Interviewer: The target is D-aminoacyl-tRNA deacylase: MIALIQRALSASVVVEGNIVGEIGPGLLVLLGVEQGDTEQKAQRLCERVLGYRIFSDENDKMNLNVQQAGGSVLVVSQFTLVADTQKGMRPSFSRGAIPQEADRLYQYFVAQCRERGVKTETGLFAADMKVSLVNDGPVTFWLQV

The starting antibody Fv is: VH: QVQLQESGPGLVKPSETLSLTCTVSGFPVSEVNWHWVRQAPGKGLEWLGVINYDEVTHYNTPFTSRLTISVDTSKNQFSLKLSSVTAADTAVYYCAREEEIDLPHWGQGTLVTVSS VL: EIVLTQSPDFQSVTPKEKVTITCRASQSVAFFLHWYQQKPDQSPKLLIKHAKTLESGIPSRFSGSGSGTDFTLTINSLEAEDAATYYCQQGYAYPWTFGQGTKLEIK

Where do they meet?

Designer: Mainly at target loops around S94, I98 and A126, and the helical residues P99, Q100 and D103. I mark the antibody's heavy and light chains HC and LC; unmarked residues are the target's, and numbering is sequential along each chain. All structures and binding changes here are computed, not measured.

Interviewer: LC F31 rests against target L124, A126 and A127. After LC F31→K, how well is this antibody predicted to bind?

Designer: Probably better than before, so the lysine stays. It keeps only the A126 contact, and LC Y92 loses its packing against D103. The contacts don't explain the gain.

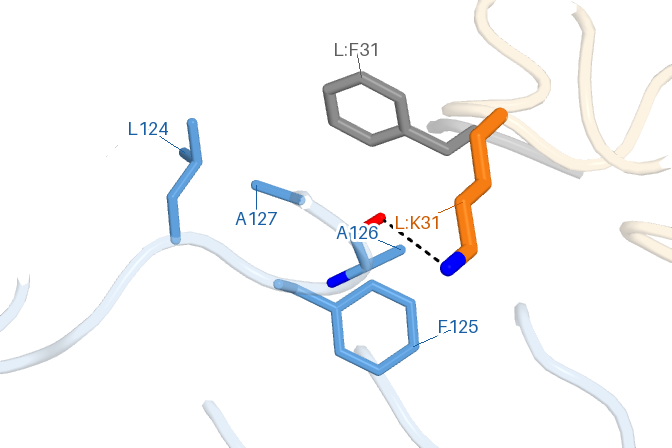
LC F31→K beside target L124, F125, A126 and A127, with the old side chain gray, the new one orange and target residues blue. Throughout, dashed lines are the polar contacts of just the one model drawn; the text counts only contacts that most of the models share.

Interviewer: HC Y53 lies against Q35, S94 and R95, and LC Y94 against I98. If I introduce HC Y53→D + LC Y94→V, does binding go down?

Designer: Yes, it is predicted to drop, so both tyrosines remain. The aspartate hydrogen-bonds to S94 but leaves Q35 and R95, while the valine still meets I98. Lost aromatic surface may be the cost, though neither substitution can be blamed alone.

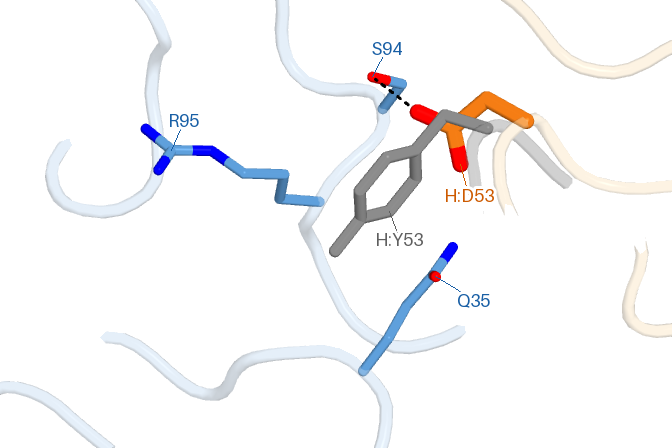
HC Y53→D with target Q35, S94 and R95.

Interviewer: HC V32 only grazes S92 and S94. Your verdict on HC V32→G: tighter, looser or the same?

Designer: Tighter, by prediction, and it carries forward. Glycine hardly reaches S94, but neighbouring HC N33 now sits against that serine and hydrogen-bonds to its backbone. Removing the side chain may let this first HC loop settle closer.

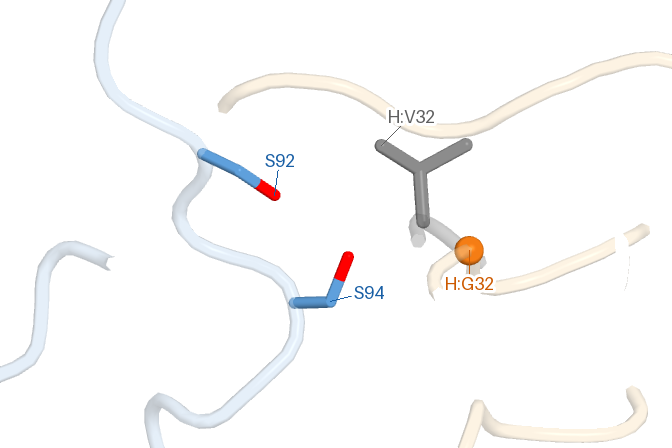
HC V32→G with target S92 and S94.

Interviewer: That glycine just brushes S94. What verdict would you give HC G32→I?

Designer: Unfavourable; modelled binding goes down, and glycine stays. Isoleucine makes fuller contact with S94, but HC N33 loses its hydrogen bond. Like valine, it may be a branched obstacle to its neighbour's positioning.

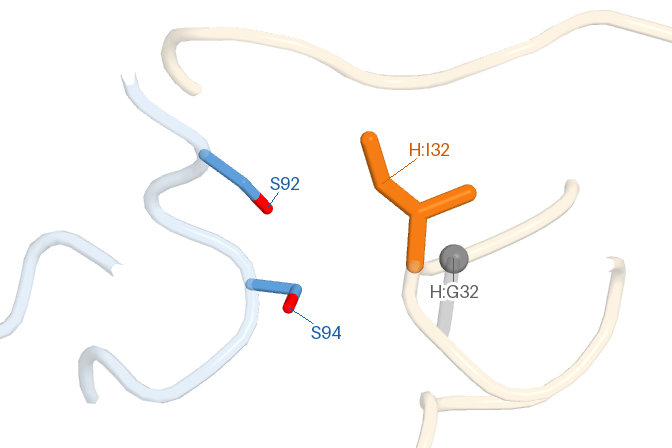
HC G32→I with target S92 and S94.

Interviewer: LC F32 contacts P99 and A126. Is the LC F32→I candidate predicted to bind more weakly than the best design so far, or more strongly?

Designer: Much more weakly, most likely, so it is set aside. Isoleucine keeps P99 but loses A126, suggesting that it takes the ring's reach to span the target's helix and adjacent loop.

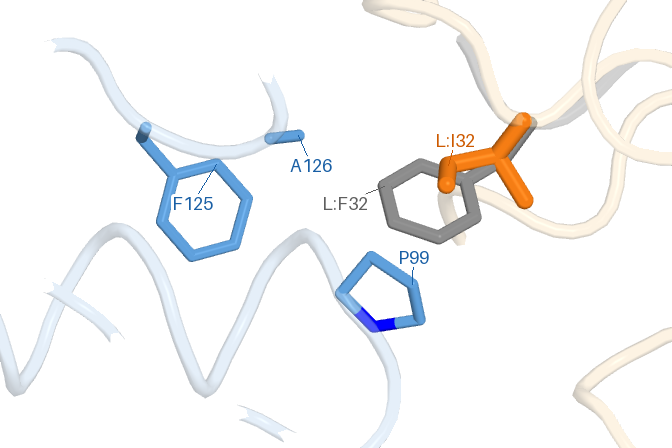
LC F32→I with target P99, F125 and A126.

Interviewer: HC I101, in the third HC loop, touches P99. How does HC I101→F fare against the best design so far?

Designer: It fares better in the prediction and is kept. The ring covers A97, I98 and P99, and LC W96 now meets I98 too. A broad, flat side chain seems to bury more of this nonpolar stretch.

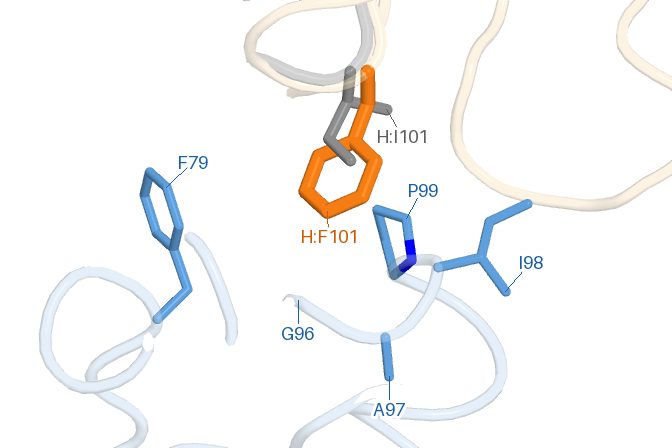
HC I101→F with target F79, G96, A97, I98 and P99.

Interviewer: LC G91, in the third LC loop, skims I98 and P99. After LC G91→W, how well is the antibody expected to bind?

Designer: Probably far less well, so glycine remains. Tryptophan meets P99 and LC F32 gains F125, but HC F101 loses P99, LC W96 loses I98 and LC K31 loses A126. The added bulk appears to displace useful neighbours.

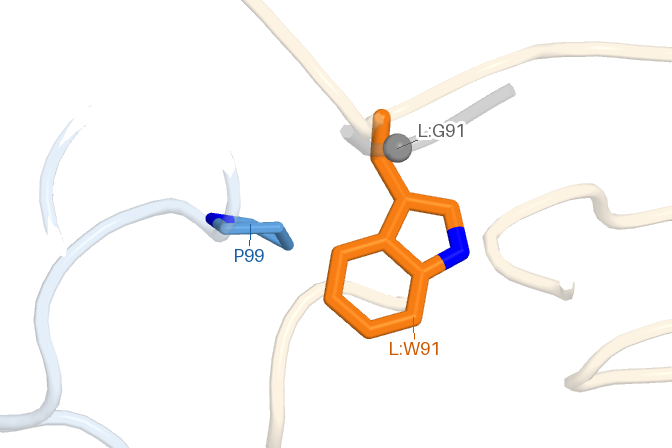
LC G91→W with target P99.

Interviewer: HC F101 covers A97, I98 and P99. If I introduce HC F101→L, does binding go down?

Designer: Yes, predicted binding drops sharply, and phenylalanine stays. Leucine reaches only P99, much like the earlier isoleucine. Hydrophobicity alone seems insufficient without the ring's breadth.

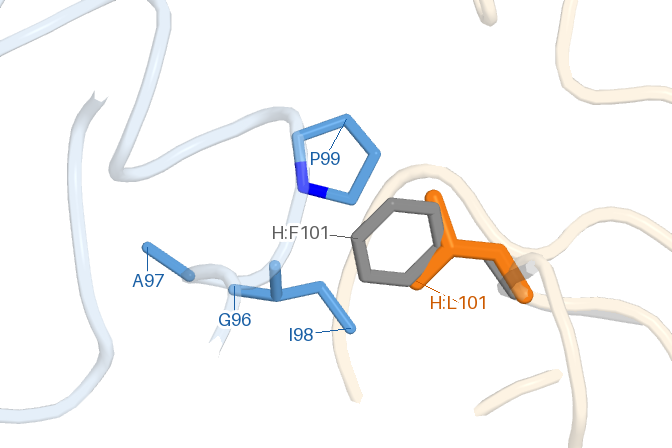
HC F101→L with target G96, A97, I98 and P99.

Interviewer: HC D54 scarcely reaches Q35. LC Y92 lies against P99 and Q100, with a backbone-to-backbone hydrogen bond to Q100. Is HC D54→N + LC Y92→W tighter, looser or the same?

Designer: Tighter, as modelled, and both carry forward. The asparagine remains marginal at Q35. Tryptophan preserves the tyrosine's contacts and extends to D103 and F125. Its larger surface plausibly helps, but so might removing the aspartate's charge; this candidate cannot separate them.

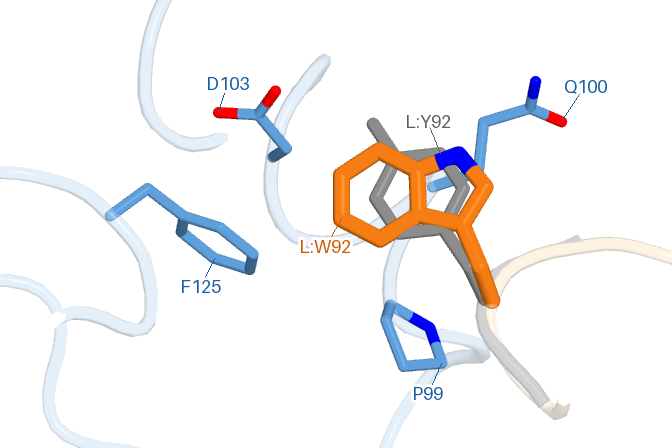
LC Y92→W with target P99, Q100, D103 and F125.

Interviewer: LC F32 still spans P99 and A126. What verdict would you give LC F32→N?

Designer: Unfavourable; computed binding falls, so the ring stays. Asparagine only grazes P99. Elsewhere HC E100 gains F79, and LC K31 and LC K52 form salt bridges with D128, apparently without making up for the lost nonpolar contact.

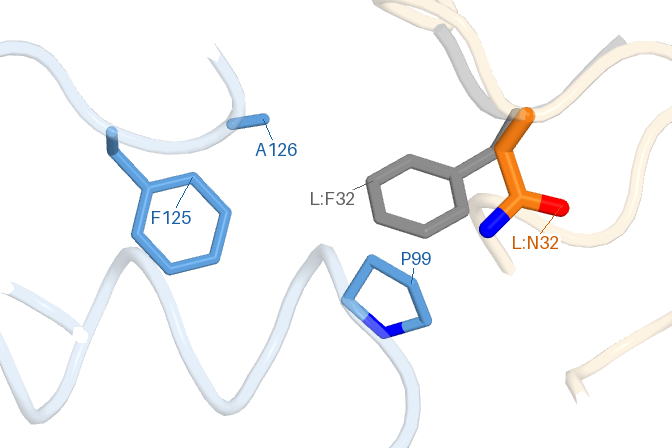
LC F32→N with target P99, F125 and A126.

Interviewer: HC N33 sits against S94 and hydrogen-bonds to its backbone. Would HC N33→S make predicted binding weaker or stronger?

Designer: Weaker, most likely, so it is not kept. Serine merely brushes Q35 and S94, and the hydrogen bond is gone. Its hydroxyl probably cannot reach as far as the amide.

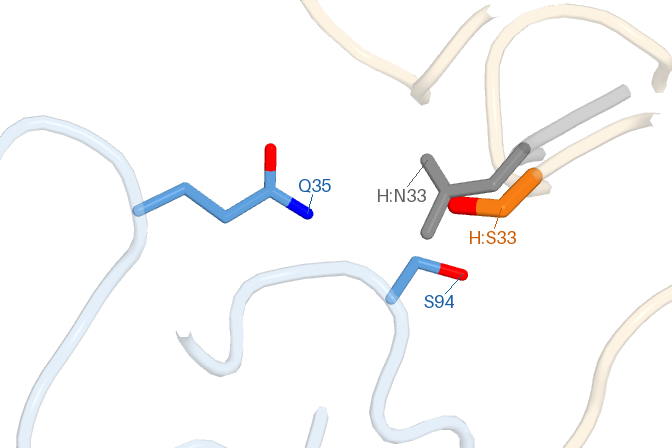
HC N33→S with target Q35 and S94.

Interviewer: Starting from the same asparagine at S94, how does HC N33→T fare against the best design so far?

Designer: It is expected to fare far worse and is dropped. Threonine makes only glancing contact with Q35 and S94, without the hydrogen bond, and HC F101 loses a contact with F79. It may combine serine's short reach with an awkward branch.

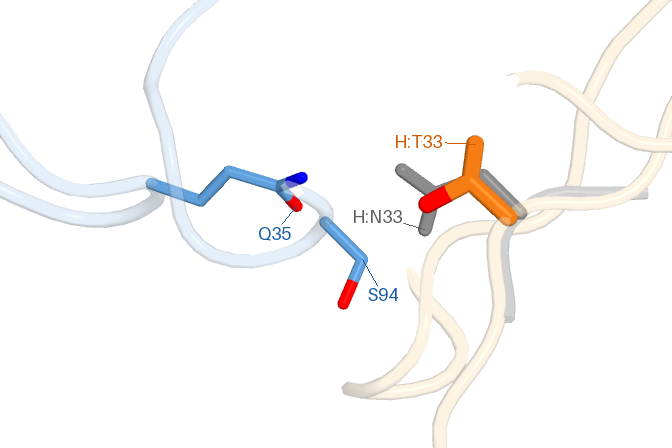
HC N33→T with target Q35 and S94.

Interviewer: And after HC N33→D, again replacing the amide bonded to S94, how well is the antibody predicted to bind?

Designer: Probably far less well, so asparagine remains. Aspartate still rests against S94 but lacks the hydrogen bond. It has a similar shape, yet is charged and cannot donate one, which suggests this position needs a neutral donor of the right length.

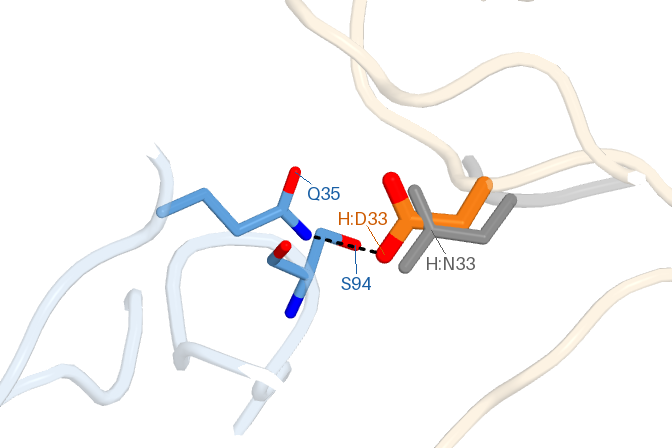
HC N33→D with target Q35 and S94.

Interviewer: LC A93 touches Q100. If I introduce LC A93→N, does binding go down?

Designer: No, it is predicted to hold steady, and alanine stays. Asparagine keeps the contact and hydrogen-bonds to Q100, and LC W92 gains a hydrogen bond there too. These may only repay the cost of taking polar groups out of water.

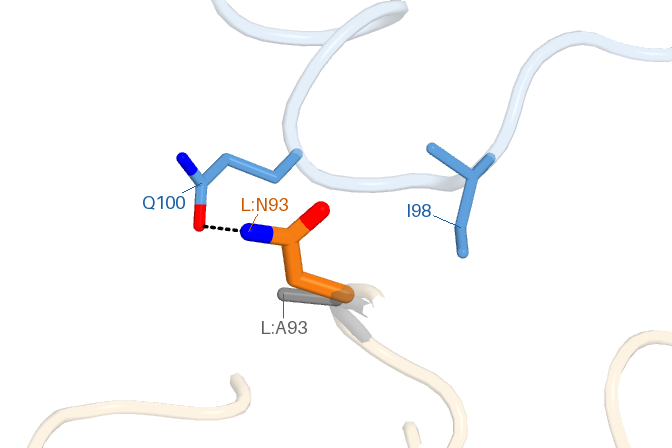
LC A93→N with target I98 and Q100.

Interviewer: Which design ranks best overall?

Designer: The one carrying HC V32→G + HC D54→N + HC I101→F + LC F31→K + LC Y92→W. It is predicted to bind far better than the start, with a confidently modelled interface: VH: QVQLQESGPGLVKPSETLSLTCTVSGFPVSEGNWHWVRQAPGKGLEWLGVINYNEVTHYNTPFTSRLTISVDTSKNQFSLKLSSVTAADTAVYYCAREEEFDLPHWGQGTLVTVSS VL: EIVLTQSPDFQSVTPKEKVTITCRASQSVAKFLHWYQQKPDQSPKLLIKHAKTLESGIPSRFSGSGSGTDFTLTINSLEAEDAATYYCQQGWAYPWTFGQGTKLEIK

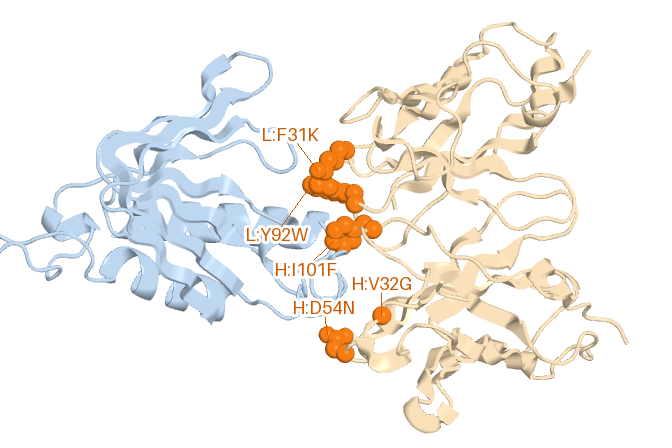
The final complex, with the target pale blue, the antibody pale orange and side chains that differ from the start as orange spheres.

Interviewer: What does this target want from a binder?

Designer: The predictions favour aromatic rings around target P99: HC F101 across F79 and A97 to P99, LC F32 bridging to A126, and LC W92 reaching D103 and F125, though that tryptophan is assessed only alongside HC N54. LC Y94 and LC W96 cover I98.

At target S94, they favour HC N33 bonding to the backbone, with glycine at HC 32 and the ring of HC Y53 nearby. HC N52 hydrogen-bonds to Q35 and HC E99 pairs with R90, but no candidate probes either. Lysine is preferred to phenylalanine at LC 31, for unclear reasons.

They disfavour branched side chains at HC 32, tryptophan's bulk at LC 91, shorter or acidic residues at HC 33, and smaller replacements for the rings at HC 101 and LC 32. Extra hydrogen bonds to Q100 bring no predicted gain.